# Nanobody swaps against a Bacteroidota winged helix-turn-helix transcriptional regulator

Target sequence: MGGAIESLTERQVEILELIKENNKIAYREVAQRLEINNSAVQAHFDTLKEKDIIERIGDTRGYWKILKR

Starting nanobody binder, numbered sequentially along the chain: QVQLQESGGGLVQAGDSLRLSCAASGRPLSEYAAGWFRQAPGKEREFVAASLWLLIYADSVKGRFTISRNNAKNTVYLQMNSLKPEDTAVYYCVAIDPEDLLSGRHEEYVDYWGQGTQVTVSS

A model of the two together, with the target as the first chain:
């Protein structure tokens, strides 16, 4: 298997823990629980998607899948 | 069971680099997430880094420390660059159930602990 293993910050790991608890969690709930603003949450989710750590399955009614390799 | 033995600690100056090694025996380290915690004098143990399918770093060390592993040698490493006096601590190698990787940032989820190696960074 090639490819580099991705590195995450503790904040990004906290987001993964929340997704593991509720894979339909809304950004505003993440923001509330982590006490950060929505734009910071969006940036973290975008980074996690860009790194192929999470994937959106479906549209607004879908869920987040954690991509374990 | 897994036995973990750290090495490579010592006394260095601020700005120096140091590389810690942790040899595992008993079981293949590839069956575990491997990582590092540290404990400064008078403080609680704190998470430093862990490695399996993700690399996870404490914010205080990200960009300066690099975790790596060599499964063939049953060994995990912590490369510590740009060391600061605040990095002074006993460093513990840890093995964590792969299913607990995300939770393994918390010491109560650690399955096996090494004996620790002292790192002292003078200013």
């Amino acid at each position: 298997m090639g490819g580099a293993i991705e590195s995450l910050t503790e904040r990004q790991v906290e987001i993964l823990e929340l997704i593991k608890e509720n894979n339909k969690i809304a950004y505003r709930e993440v923001a509330q629980r982590l006490e950060i603003n929505n734009s910071a949450v969006q940036a973290h989710f975008d980074t996690l998607k860009e790194k192929d750590i999470i994937e959106r399955i479906g549209d607004t009614r879908g869920y987040w899948k954690i991509l374990k390799r | 069971q897994v036995q973990l033995q750290e090495s490579g600690g010592g006394l260095v100056q601020a700005g120096d680099s140091l590389r810690l090694s942790c040899a595992a025996s008993g079981r293949p380290l590839s069956e575990y997430a491997a990582g590092w915690f540290r404990q400064a004098p008078g403080k609680e143990r704190e998470f430093v880094a862990a490695s399996l399918w993700l690399l996870i770093y404490a914010d205080s060390v990200k960009g300066r420390f690099t975790i790596s592993r060599n499964n063939a040698k049953n060994t995990v490493y912590l490369q510590m660059n740009s060391l600061k006096p605040e990095d002074t601590a006993v460093y513990y190698c840890v093995a964590i159930d792969p299913e607990d990787l995300l939770s393994g940032r918390h010491e109560e989820y650690v399955d096996y602990w090494g004996q620790g190696t002292q790192v002292t960074v003078s200013s």

All structures and changes in binding here are computed predictions, unconfirmed by measurement.

## Tyr57Phe and Asp59Ile

Is binding predicted to rise after Tyr57Phe and Asp59Ile? No, it falls. These CDR2 swaps remove a hydroxyl and a negative charge. Neither this candidate nor the starting design docks convincingly, so contacts cannot explain the drop. The starting design remains the incumbent.

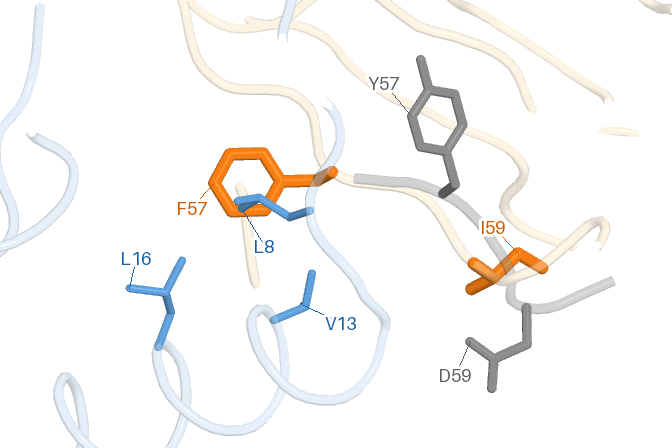
Tyr57Phe and Asp59Ile near target Leu8, Val13 and Leu16, old binder overlaid on the new pose, with old side chains gray, new ones orange and target residues blue. Only one of the repeated predictions is pictured each time, with dashes for its possible hydrogen bonds; some don't hold up in repeat predictions, and the text doesn't count them.

## Leu55Ile, Glu99Ile and Arg105Asn

Do Leu55Ile, Glu99Ile and Arg105Asn help, hurt or make no difference? They are predicted to hurt. CDR2 gains a branch near its backbone and CDR3 loses two charges, but the pose remains uncertain.

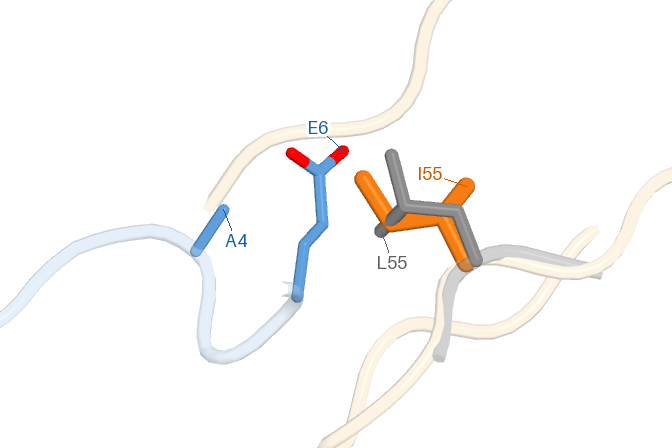
Leu55Ile near target Ala4 and Glu6, old binder overlaid on the new pose.

## Leu55Phe and Ile56Leu

What happens to binding with Leu55Phe and Ile56Leu? It likely goes down. Both CDR2 positions stay hydrophobic while changing shape, and no reliable pose shows why that costs anything.

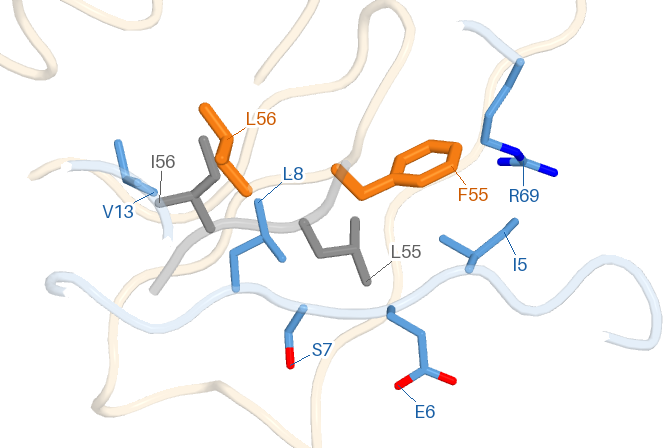
Leu55Phe and Ile56Leu near target Ile5 through Leu8, Val13 and Arg69.

## Leu52Ile, Tyr57Thr and Arg105Pro

Do Leu52Ile, Tyr57Thr and Arg105Pro leave binding intact? No, they impair predicted binding. CDR2 loses an aromatic ring and proline restricts the CDR3 backbone, but with docking unresolved, no swap can be singled out.

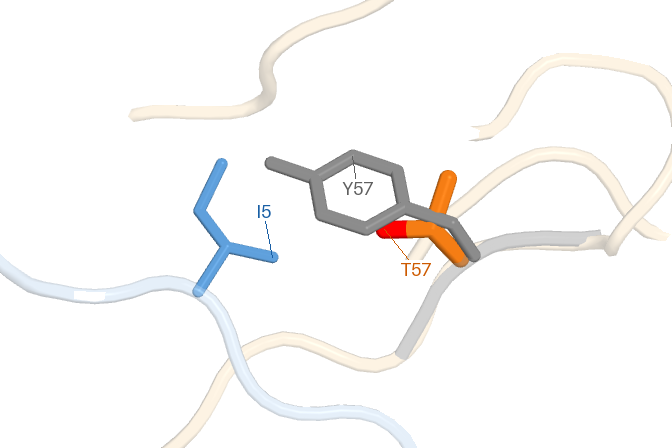
Tyr57Thr near target Ile5, old binder overlaid on the new pose.

## Ala58Phe

Is predicted binding lower or higher after Ala58Phe? Lower. A bulky ring replaces a methyl group in CDR2. Crowding is possible, though there is no trustworthy pose to check.

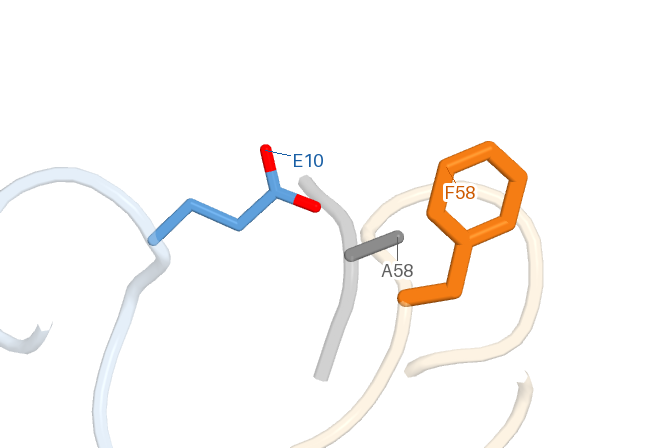
Ala58Phe near target Glu10.

## Leu55Ser, Ile56Leu and Glu99Asp

Is the binder weaker or stronger with Leu55Ser, Ile56Leu and Glu99Asp? Weaker, by prediction. CDR2 loses hydrophobic surface and a CDR3 acid shortens. The placement is still too uncertain to supply a reason.

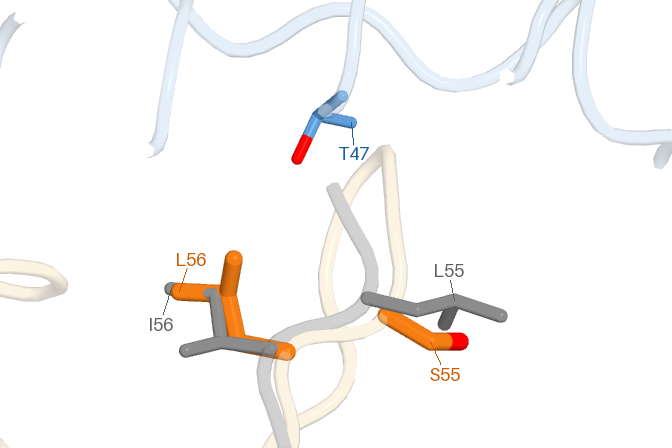
Leu55Ser and Ile56Leu with target Thr47, old binder overlaid on the new pose.

## Leu52Gly

Is binding predicted to rise after Leu52Gly? Yes, it rises, and this candidate becomes the incumbent. A credible pose appears, with the binder's Gly52 only grazing target Ile5.

Nearby, binder residues Leu55 and Tyr57 form backbone hydrogen bonds along target Glu6, Leu8 and Glu10, much as neighboring strands pair in a sheet. Since glycine offers so little contact itself, the benefit probably comes from giving CDR2 the room or flexibility to pair this way.

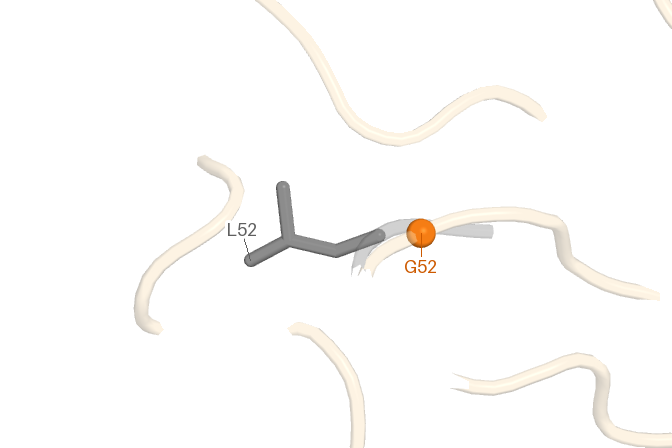
Leu52Gly, with no target residue close enough to draw.

## Gly52Phe and Leu55Asn

Do Gly52Phe and Leu55Asn help, hurt or make no difference? They are predicted to hurt, and the pose becomes unreliable. The binder's Leu55 had rested against target Ile5 and Ser7 while its backbone bonded to Glu6 and Leu8. Polar asparagine may pack poorly there, or phenylalanine may fill the space that glycine freed.

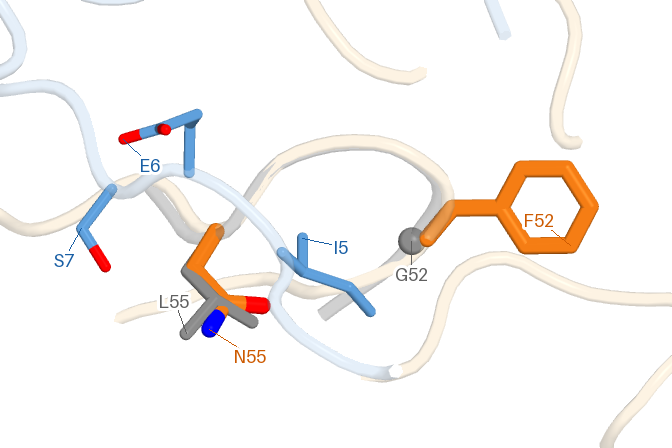
Gly52Phe and Leu55Asn near target Ile5, Glu6 and Ser7.

## Glu99Asp

What happens to binding with Glu99Asp? It likely stays put. In CDR3, Glu99 has no lasting target contact, whereas Asp99 forms a salt bridge with target Lys68. Exposed charge pairs often gain little over contact with water, which may explain the tie. The incumbent keeps Glu99.

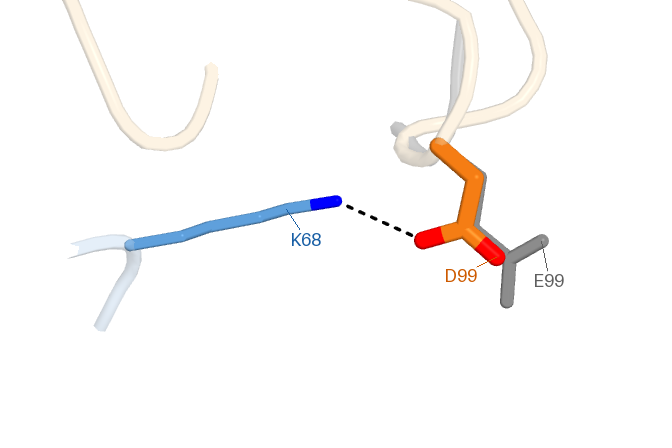
Glu99Asp near target Lys68.

## Leu55His, Tyr57Ser and Leu102Asp

Do Leu55His, Tyr57Ser and Leu102Asp leave binding intact? No, predicted binding falls sharply, and the docking loses definition. Binder positions 55 and 57 had supplied the backbone pairing, while CDR3's Leu102 lay against Val13 on the target helix. Making all three more polar plausibly undermines both footholds.

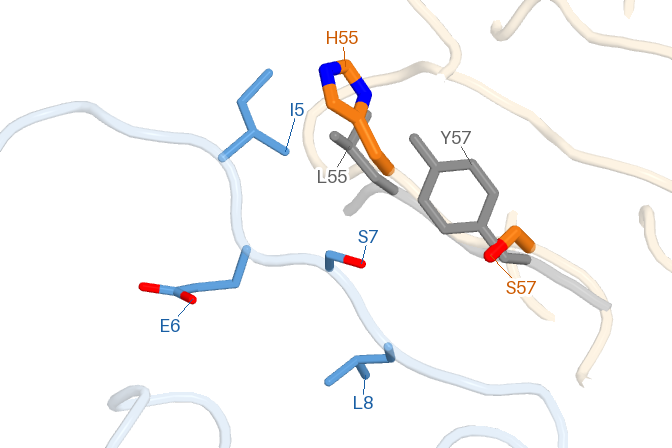
Leu55His and Tyr57Ser near target Ile5 through Leu8, overlaid on the earlier design's pose.

## Asp59Ile and Arg105His

Is predicted binding lower or higher after Asp59Ile and Arg105His? Higher, and both swaps enter the incumbent. The binder's Asp59 only brushed target Thr9, Glu10 and Arg11, while Ile59 sits against Thr9.

In CDR3, Arg105 had salt bridges to target Glu10 and Glu17. His105 gives these up, keeps the contact with Val13, leans on Glu10 and hydrogen-bonds to Glu17. Binder residues Ser103 and His106 now bond to Glu17 too. The compact ring may let the loop gather around that acid, though the two swaps share the credit.

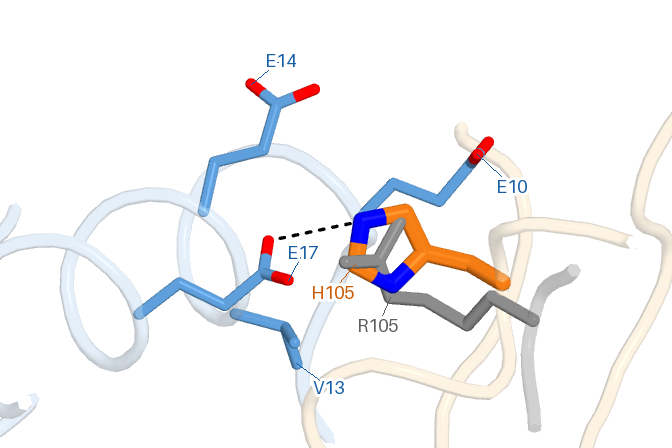
Arg105His near target Glu10, Val13, Glu14 and Glu17.

## Gly52Ser, Leu54Phe and Tyr57Phe

Is the binder weaker or stronger with Gly52Ser, Leu54Phe and Tyr57Phe? Much weaker, by prediction, with no dependable pose. The binder's Leu54 had nestled among target Glu6, Leu8 and Ile53, where a ring may not fit. Serine may also restrict CDR2 at position 52, and the lost hydroxyl at 57 cannot be judged separately.

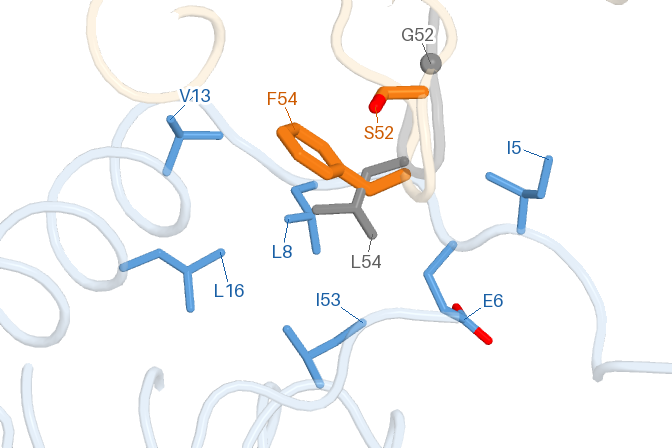
Gly52Ser and Leu54Phe near target Ile5, Glu6, Leu8, Val13, Leu16 and Ile53.

## Glu31Ser, Trp53Phe and Ser103Arg

Is binding predicted to rise after Glu31Ser, Trp53Phe and Ser103Arg? No, it falls steeply, and the pose is in doubt. CDR1's Glu31 had no persistent target contact, so suspicion falls on the other two. Phenylalanine offers less surface than the binder's Trp53 laid against target Ile66 and Lys68. Arginine, despite its complementary charge, may be too long to replace Ser103 in bonding to target Glu17.

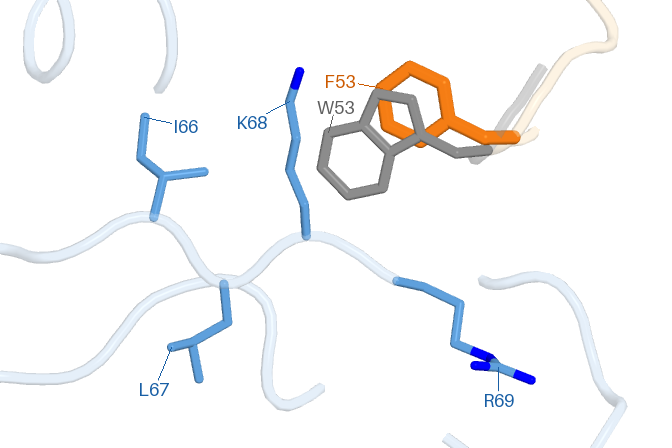
Trp53Phe near target Ile66 through Arg69.

## Tyr57Phe, Asp100Asn and Leu101Phe

Do Tyr57Phe, Asp100Asn and Leu101Phe help, hurt or make no difference? They are predicted to help, and all three join the incumbent. Like the tyrosine before it, the binder's Phe57 lies against target Ser7 and bonds through its backbone to Leu8 and Glu10, so the hydroxyl appears dispensable here.

CDR3 positions 100 and 101 make no consistent target contact before or after, but neighboring Glu99 gains a backbone hydrogen bond to target Lys20. The loop may settle differently, though the contacts do not reveal which swap matters.

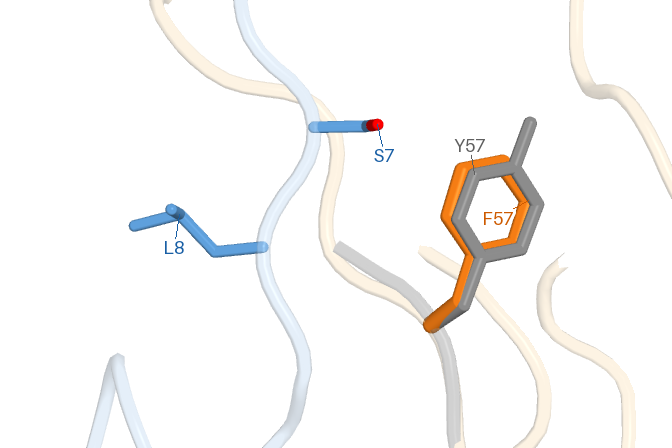
Tyr57Phe near target Ser7 and Leu8.

## Ile56Arg and Phe57Glu

What happens to binding with Ile56Arg and Phe57Glu? It likely drops a long way, and no convincing pose remains. The binder's Ile56 had covered target Val13, with Phe57 paired along the strand. Charged side chains are costly to bury and probably suit this stretch poorly.

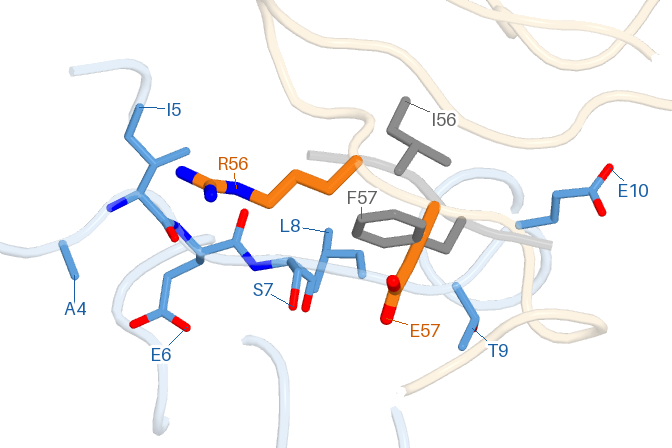
Ile56Arg and Phe57Glu near target Ala4 through Glu10, overlaid on the earlier design's pose.

## Leu55Ser, Ile56Leu and His105Arg

Do Leu55Ser, Ile56Leu and His105Arg leave binding intact? No, they severely impair predicted binding and leave the docking unresolved. Serine removes most of the side chain that met target Ile5 and Ser7, while the other swaps reshape two contacts with target Val13. Disturbing the strand and helix contacts together may be too much.

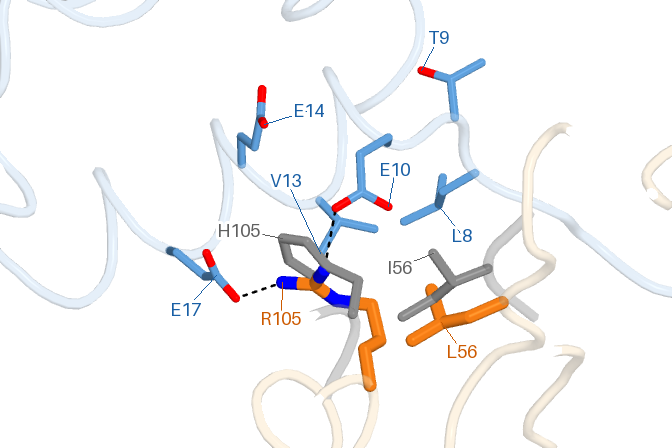
Ile56Leu and His105Arg near target Leu8 through Glu10, Val13, Glu14 and Glu17.

## His105Glu

Is predicted binding lower or higher after His105Glu? Far lower, and the pose is no longer credible. The binder's histidine had touched target Glu10, Val13 and Glu17, hydrogen-bonding to the last. Glutamate would put a negative charge between two acids, making repulsion the likely cause.

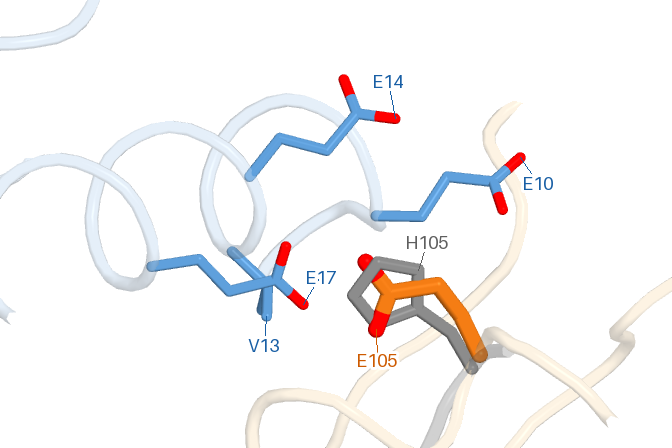
His105Glu near target Glu10, Val13, Glu14 and Glu17.

## Ile56Leu, Ile59Asp and His105Arg

Is the binder weaker or stronger with Ile56Leu, Ile59Asp and His105Arg? Much weaker, by prediction. Leu56 only skims target Val13, where isoleucine sat firmly. Position 59, already in light contact with target Thr9 and Glu10, now just brushes Glu10.

The binder's Arg105 regains salt bridges to target Glu10 and Glu17, but other contacts disappear. Framework Phe47 leaves target Glu10, Leu54 leaves target Ile53, and Phe57 loses its backbone bond to target Leu8. The charge pairs apparently cannot make up for the looser fit.

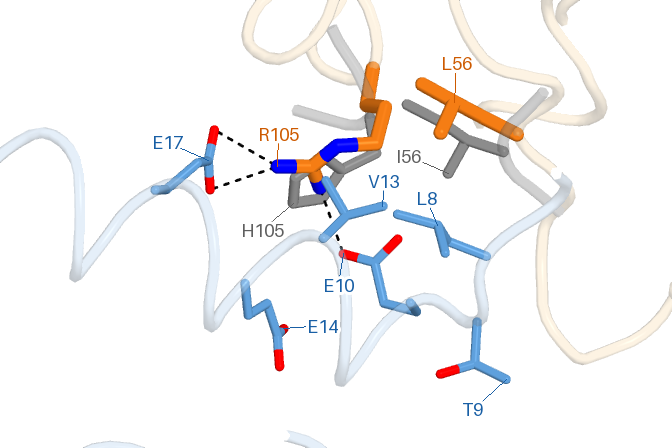
Ile56Leu and His105Arg near target Leu8 through Glu10, Val13, Glu14 and Glu17.

## The resulting design

The best design carries Leu52Gly, Tyr57Phe, Asp59Ile, Asp100Asn, Leu101Phe and Arg105His. It is predicted to bind far better than the starting nanobody, with a confidently modelled interface.

Final sequence: QVQLQESGGGLVQAGDSLRLSCAASGRPLSEYAAGWFRQAPGKEREFVAASGWLLIFAISVKGRFTISRNNAKNTVYLQMNSLKPEDTAVYYCVAIDPENFLSGHHEEYVDYWGQGTQVTVSS

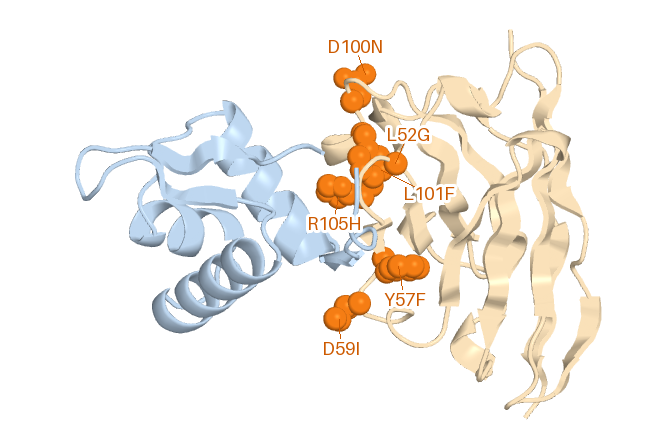
The final complex, with the target pale blue, the binder pale orange and side chains that differ from the start as orange spheres.

## What does this target want from a binder?

The predictions favor a CDR2 that pairs its backbone with target Glu6, Leu8 and Glu10 through binder positions 55 and 57. Glycine at 52 appears to permit this, and it is the only swap to improve predicted binding alone. Hydrophobic side chains surround the pairing: Trp53 on target Ile66 and Lys68, Leu54 on target Leu8 and Ile53, Leu55 on target Ile5, Ile56 on target Val13, and Phe57 on target Ser7. From the framework, Phe47 meets target Glu10, and Lys62 lies along Ser7 through Thr9, despite the like charge of target Lys51 nearby.

On the target helix, the predictions favor a hydrophobic Leu102 against Val13 and Leu16, with compact hydrogen-bond donors at binder positions 103, 105 and 106 around Glu17. The backbone of binder Glu99 adds a bond to target Lys20.

They disfavor an acid at binder position 105. Less certainly, since these swaps came in groups, they disfavor refilling position 52 or putting polar or charged side chains at 55 through 57. An added salt bridge is no guarantee of better predicted binding, especially if packing and backbone pairing suffer.